# Mutating a nanobody against a mouse pyrin domain

The target is the pyrin domain of mouse Pyrin and HIN domain-containing protein 1: MVNEYKRIVLLTGLMGINDHDFRMVKSLLSKELKLNRMQDQYDRVKIADLMEDKFPKDAGVDQLIKLYKQIPGLGDIANKLKNEKAK

The starting nanobody is: DVQLVESGGGLVQPGGSLRLSCAASGFTSRIRLMGWFRQAPGKEREFIGAIIRRNGRIFYAVSVKGRFTISRDNSKNTLYLQMNSLRPEDTAVYYCAAEALTRGGRDGPKLYWGQGTLVTVSS

Folding the sequences together gives this model.
């Protein structure tokens, strides 16, 4: 089954932020995703895979929305995620 | 480490077709994802579609599903976007993007963008 929420997480959420912010997001998600010391090597595709495994249905999108609302400069992306989820 | 060059943009009438190309060069062996995005004047950048290199899985935005097709050449270093049944709202600058691990991996993964190619859909 194609996971539409993985599309939203990967392509809107993770591809929509620059490399600096992506490293910060990985660090902030490290506990939930059980990331190891090699997390600098985990690309956006890998993180999206891990989020799909950890968060059922649209919960991964909700996690990113919540996280991005608290990060300066990512509020617009949080709104895009919310809009994509509503579709 | 990775350079992306888009081509194939132009002016086309509604209902027409265009095929965009994105050639990747440089350190391409560790590209994990390639995709297409677009940005219309005064609007935010919008995802179009992408392909994951390891398994060939393709994703499309809802707005283009059924009209646009992503493919790649045998080398997997050239990405194509076949755009059919074009509409005025498809007018935008189309960007190729790739996520790749860097040589040696010291800097972690990076997201690379091309310069963009303009597609205008107008009568």
């Amino acid at each position: 089954m194609v996971n539409e929420y993985k599309r939203i997480v990967l392509l809107t959420g993770l591809m929509g932020i620059n490399d600096h912010d992506f490293r910060m997001v990985k660090s902030l998600l490290s506990k939930e995703l059980k990331l190891n010391r090699m997390q600098d090597q985990y690309d956006r595709v890998k993180i999206a895979d891990l989020m799909e495994d950890k968060f059922p249905k649209d919960a991964g999108v909700d996690q990113l929305i919540k996280l991005y609302k608290q990060i300066p400069g990512l509020g617009d992306i949080a709104n895009k995620l919310k809009n994509e989820k509503a579709k | 480490d990775v350079q992306l060059v888009e081509s194939g943009g132009g002016l086309v009438q509604p209902g027409g077709s265009l095929r965009l190309s994105c050639a990747a060069s440089g350190f391409t062996s560790r590209i994990r994802l390639m995709g297409w995005f677009r940005q219309a004047p005064g609007k935010e950048r919008e995802f179009i579609g992408a392909i994951i290199r390891r398994n060939g899985r393709i994703f499309y935005a809802v707005s283009v599903k059924g009209r646009f097709t992503i493919s790649r050449d045998n080398s997997k270093n050239t990405l194509y976007l076949q755009m059919n049944s074009l509409r005025p709202e498809d007018t935008a600058v189309y960007y190729c993007a790739a996520e790749a691990l860097t040589r040696g991996g010291r800097d972690g993964p990076k997201l690379y963008w091309g310069q963009g190619t303009l597609v205008t859909v107008s009568s």

The site is mostly helical. Target L10, L11, M15 and V45 form a hydrophobic patch, bordered by polar residues including R7, D19, Q41, D43 and R44. The nanobody meets it with all three CDR loops and part of its framework.

Numbering is sequential along each chain, and residues belong to the binder unless marked as the target's. All structures and binding effects are computed, not measured, and could be mistaken.

## E99Q, L101F, G105L

In CDR3, E99 forms a salt bridge with target R44, L101 grazes target Q41 and D43, and the G105 backbone hydrogen-bonds to target Q41. After E to Q at position 99, L to F at 101 and G to L at 105, how well does this design bind?

Probably less well, by prediction, so the start remains the running best. Q99 hydrogen-bonds to target D43 and R44, and F101 adds packing, but losing the salt bridge and the bond at 105 may cost more.

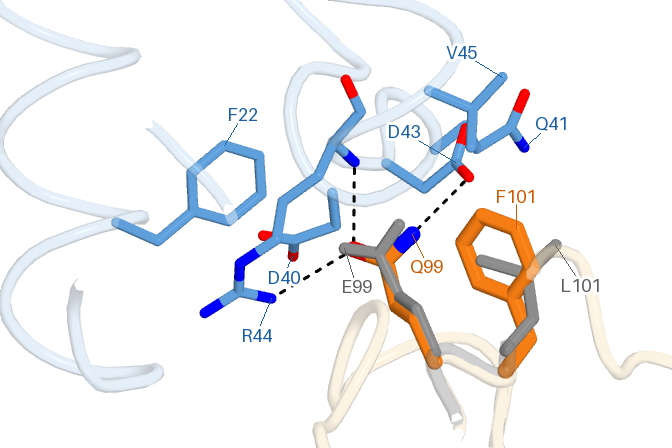
E99Q and L101F near target Q41, D43 and R44, with old side chains gray, new ones orange and target residues blue. Throughout, dashed lines are the polar contacts of just the one model drawn; the text counts only contacts that most of the models share.

## R32Y, R53W, R106G

R32 in CDR1 rests against target D43, while R53 (CDR2) and R106 (CDR3) make no lasting contact. What happens with R to Y at position 32, R to W at 53 and R to G at 106?

Predicted binding improves, and this becomes the running best. Y32 still meets target D43 and the others remain free, so the contacts do not explain the gain.

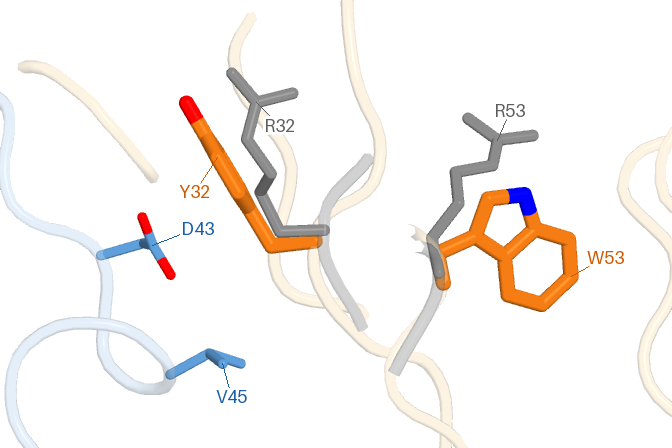
R32Y and R53W with target D43 and V45.

## I52M, F59W, L111Y

In CDR2, I52 touches target V45, and F59 target R7 and L11. L111 in CDR3 lies against target M15 and R44. Do I to M at position 52, F to W at 59 and L to Y at 111 improve binding?

No, predicted binding is far worse. No reliable pose emerges, though the larger aromatics may crowd the patch.

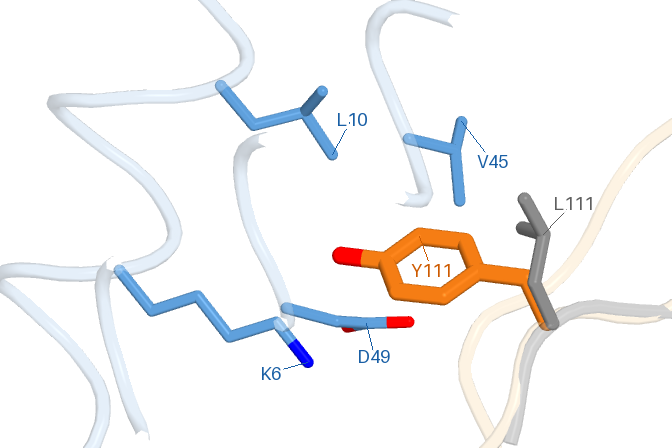
L111Y with target K6, L10, V45 and D49, the old binder overlaid on the new pose.

## G108N, L111N

G108 in CDR3 brushes target D40 and Q41, and L111 covers target M15. Does G to N at position 108, with L to N at 111, retain, exceed or fall short of the running best's binding?

It is predicted to fall short. N108 meets target D40, and N111 hydrogen-bonds to the target M15 backbone, but a short polar side chain may cover methionine poorly.

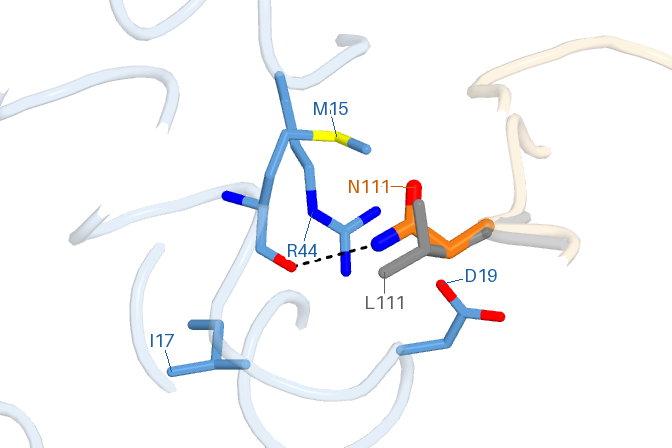
L111N beside target M15, I17, D19 and R44.

## Y32R, K110A, L111N

Y32 touches target D43, while in CDR3, K110 and the L111 backbone engage target D19. How does binding fare after Y to R at position 32, K to A at 110 and L to N at 111?

It is predicted to be far weaker, and the pose is too uncertain to show why.

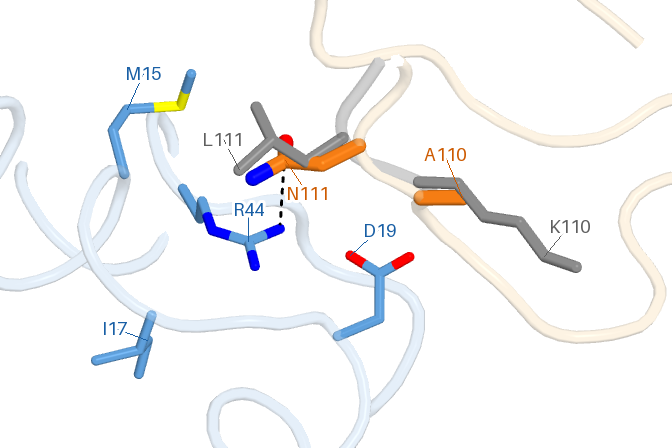
L111N and K110A with target M15, D19 and R44.

## Y32R, K110Y

Y32 and K110 lean on target D43 and D19, respectively. What happens with Y to R at position 32 and K to Y at 110?

Modelled binding gets much weaker, although R32 gains a salt bridge to target D43. Y110 still touches target D19, but removing a positive charge beside that acid may hurt.

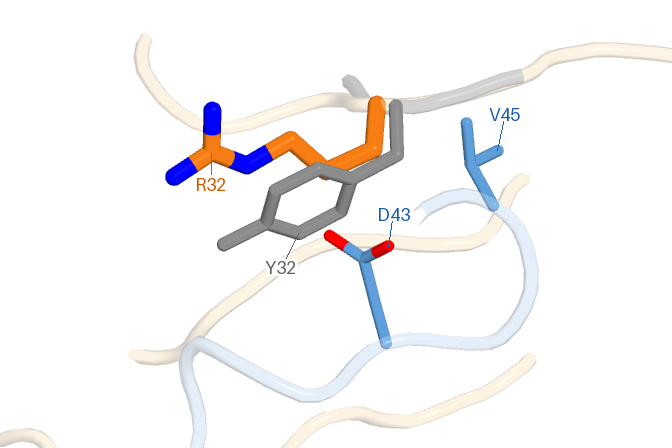
Y32R beside target D43 and V45.

## Y32K, E99D, K110R

Y32 and E99 both contact target D43, and K110 contacts target D19. Do Y to K at position 32, E to D at 99 and K to R at 110 improve binding?

No, they worsen it in the prediction. K32 keeps its contact, while R110 sits near the like charge of target R23. D99 holds the salt bridge to target R44 but loses packing with target D43, perhaps because it is shorter.

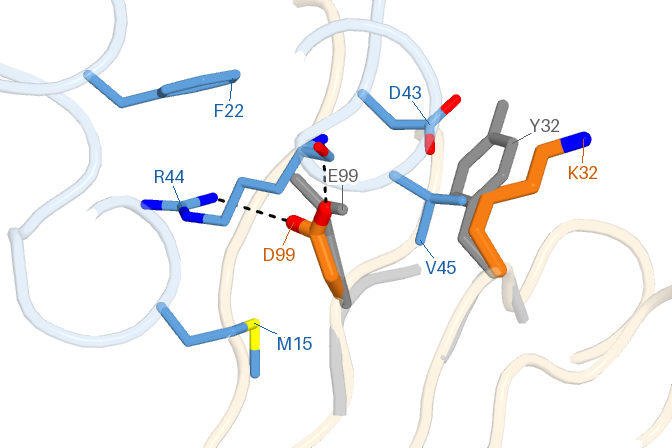
E99D and Y32K near target D43, R44 and V45.

## L33H, I52W

L33 in CDR1 nestles among target L10, M15 and V45, and I52 also touches that valine. With L to H at position 33 and I to W at 52, does the design match, exceed or trail the running best?

It trails far behind in predicted binding, with no dependable pose. Polar histidine and bulky tryptophan may fit the hydrophobic patch badly.

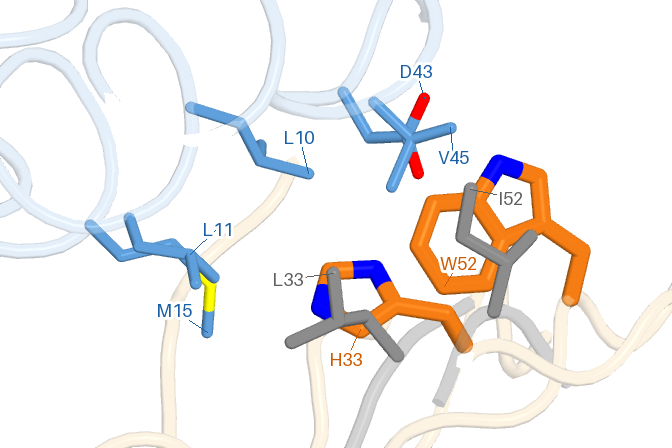
L33H and I52W with target L10, L11, M15 and V45.

## R54N, G108K, L111K

R54 in CDR2 skims target D49, G108 skims target D40, and L111 lies against target M15 and R44. After R to N at position 54, G to K at 108 and L to K at 111, how well does the design bind?

About as well as before, by prediction, so the running best stays. K108 forms a salt bridge with target D40. K111 keeps leucine's packing and adds hydrogen bonds to the target backbone, gains possibly offset by repulsion from target R44.

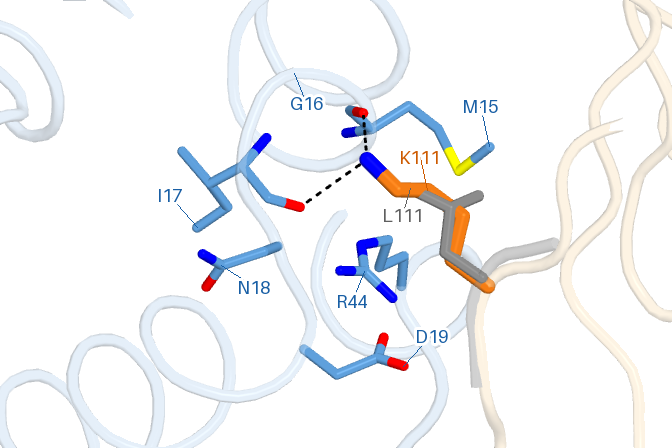
L111K beside target M15, I17, D19 and R44.

## Y32R, G108S, L111I

Y32 contacts target D43, G108 grazes target D40, and L111 covers target M15. What happens with Y to R at position 32, G to S at 108 and L to I at 111?

Predicted binding weakens. R32 pairs with target D43, S108 makes little contact and I111 keeps leucine's partners, so the contacts leave the loss unexplained.

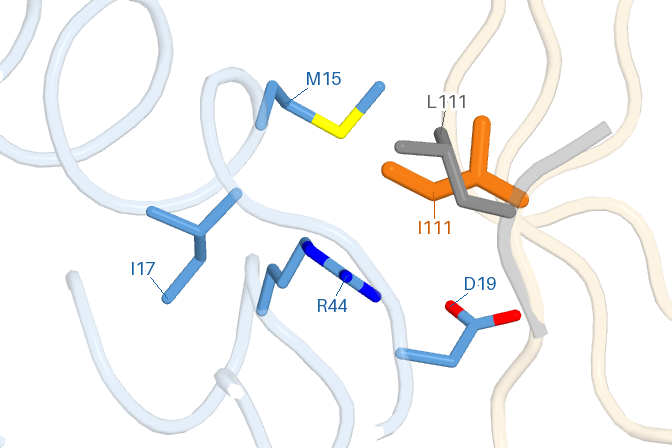
L111I beside target M15, I17, D19 and R44.

## Y32K, K110R

Y32 and K110 sit against the target acids D43 and D19. Do Y to K at position 32 and K to R at 110 improve binding?

No, they are computed to be roughly neutral and are not kept. K32 holds its contact, while R110 only brushes target D19. The weaker design carrying this pair differs only by D99, which points to that shortening as the cost.

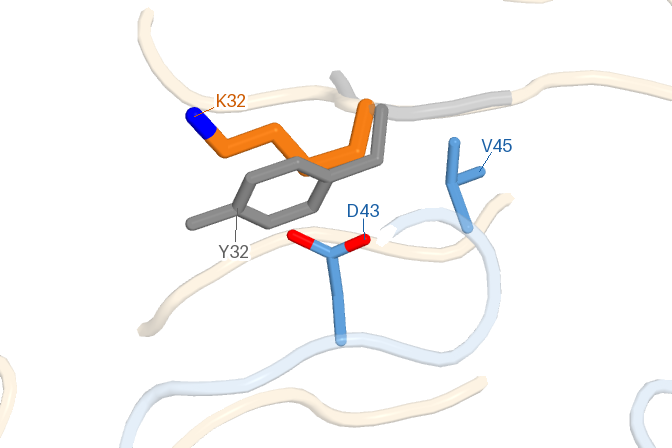
Y32K beside target D43 and V45.

## R54H, P109N

R54 grazes target D49, and P109 in CDR3 rests on target Q41 and D43. Does R to H at position 54, with P to N at 109, retain, exceed or fall short of the running best's binding?

It falls far short in the prediction. The pose changes, with the N109 backbone bonding to target D49. Proline's rigidity may help shape the loop.

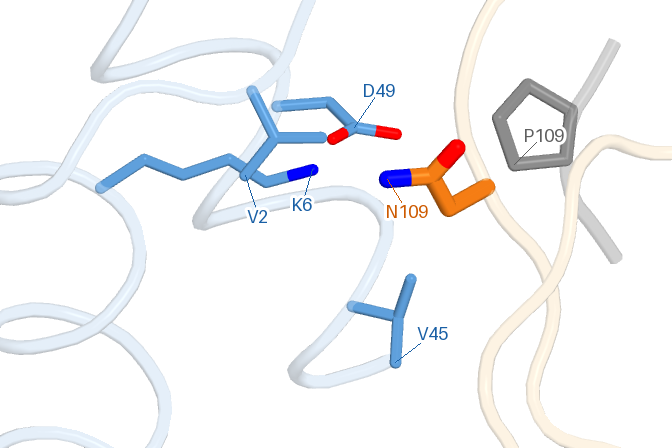
P109N with target V2, K6, V45 and D49, the old binder overlaid on the new pose.

## Y32R, F59L, P109N

Y32 and P109 share target D43, and F59 covers target R7 and L11. How well does the design bind after Y to R at position 32, F to L at 59 and P to N at 109?

Less well, the model predicts. L59 keeps both partners, and R32 and N109 add hydrogen bonds to the target backbone. These may not repay the loss of the proline and two aromatic rings.

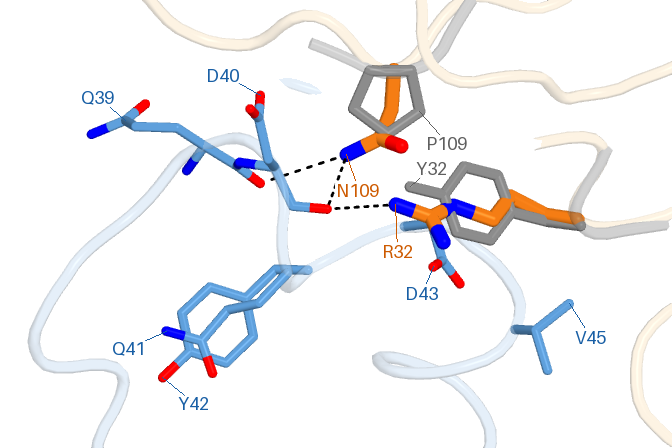
P109N and Y32R near target Q39, D40, Q41 and D43.

## F59Y, G108I

F59 lies on target R7 and L11, while G108 hardly reaches target D40 and Q41. What happens with F to Y at position 59 and G to I at 108?

Predicted binding improves, giving a new running best. Y59 contacts target K6 and L11, I108 settles against target D40, and neighbouring D107 now meets target Q41. Replacing flexible glycine may steady CDR3, though neither mutation is tested alone.

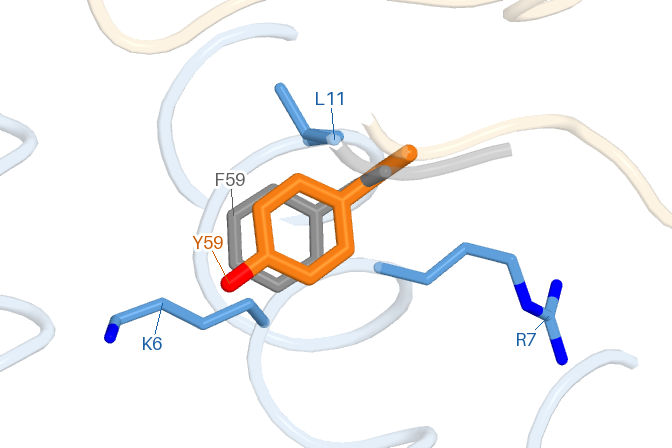
F59Y beside target K6, R7 and L11.

## Y59F, D107P

Y59 touches target K6 and L11, and D107 touches target Q41. Do Y to F at position 59 and D to P at 107 improve binding?

No, predicted binding is roughly unchanged, and the running best stays. F59 shifts to target N3 and R7, while P107 keeps target Q41. The tyrosine hydroxyl seems dispensable, unless proline masks its loss.

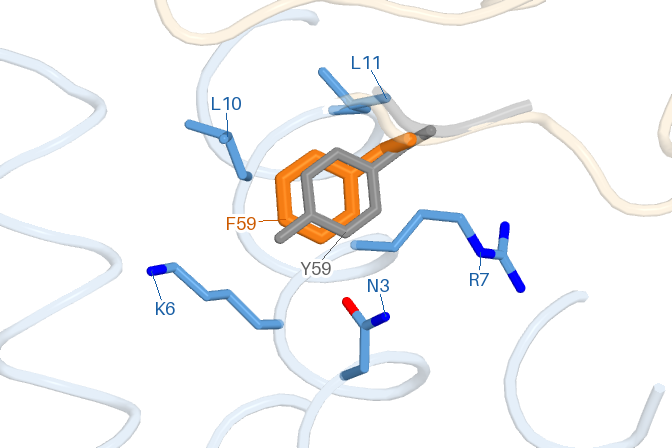
Y59F near target N3, K6, R7 and L11.

## L33I, G106R, K110R

L33 contacts target L10, L11, M15 and V45, G106 has no steady partner, and K110 now only skims target D19. With L to I at position 33, G to R at 106 and K to R at 110, does the design match, exceed or trail the running best?

It slightly exceeds it in predicted binding, and all three mutations are kept. I33 meets the same patch except target L11, and neither arginine gains a partner, so the contacts offer no clear reason.

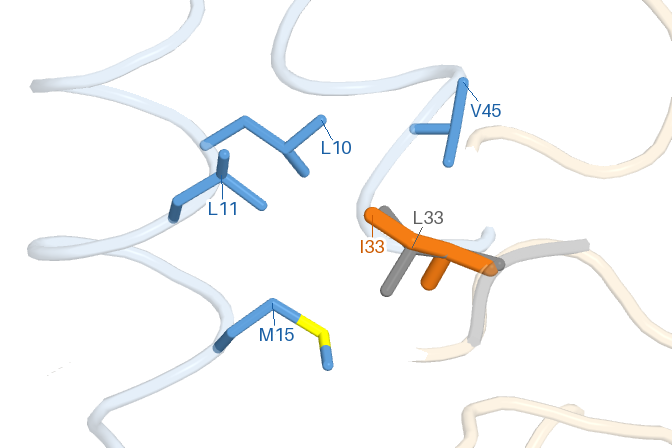
L33I beside target L10, L11, M15 and V45.

## What this target wants

The best design overall is: DVQLVESGGGLVQPGGSLRLSCAASGFTSRIYIMGWFRQAPGKEREFIGAIIWRNGRIYYAVSVKGRFTISRDNSKNTLYLQMNSLRPEDTAVYYCAAEALTRGGRDIPRLYWGQGTLVTVSS

It carries Y32, I33, W53, Y59, I108 and R110, with position 106 back to arginine, and is predicted to bind far better than the start.

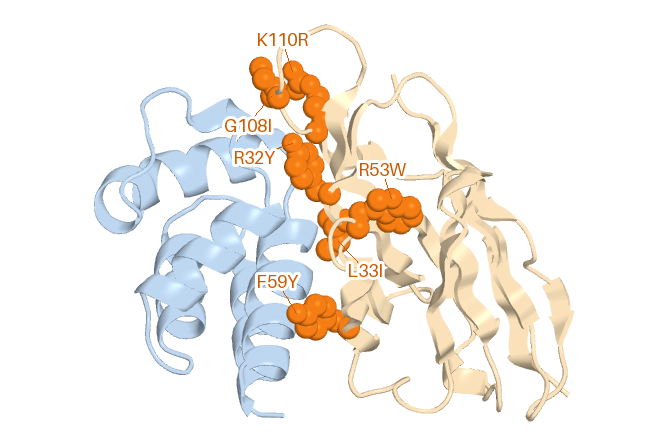
The final complex, with the target pale blue, the binder pale orange and side chains that differ from the start as orange spheres.

The predictions favor aliphatic side chains on the target's hydrophobic patch: leucine or isoleucine at 33, isoleucine at 52 and leucine at 111, supported by framework F37 and F47 and by tyrosine or phenylalanine at 59. At the polar rim, they favor glutamate at 99 against target R44, proline at 109 and a positive residue at 110. Y32 and I108 also appear in improved designs, though always with other mutations.

The predictions argue against shortening E99 and, less directly, against rings at 33, 52 or 111, asparagine at 109 or 111, and restoring R32. An added salt bridge or hydrogen bond does not by itself ensure better predicted binding.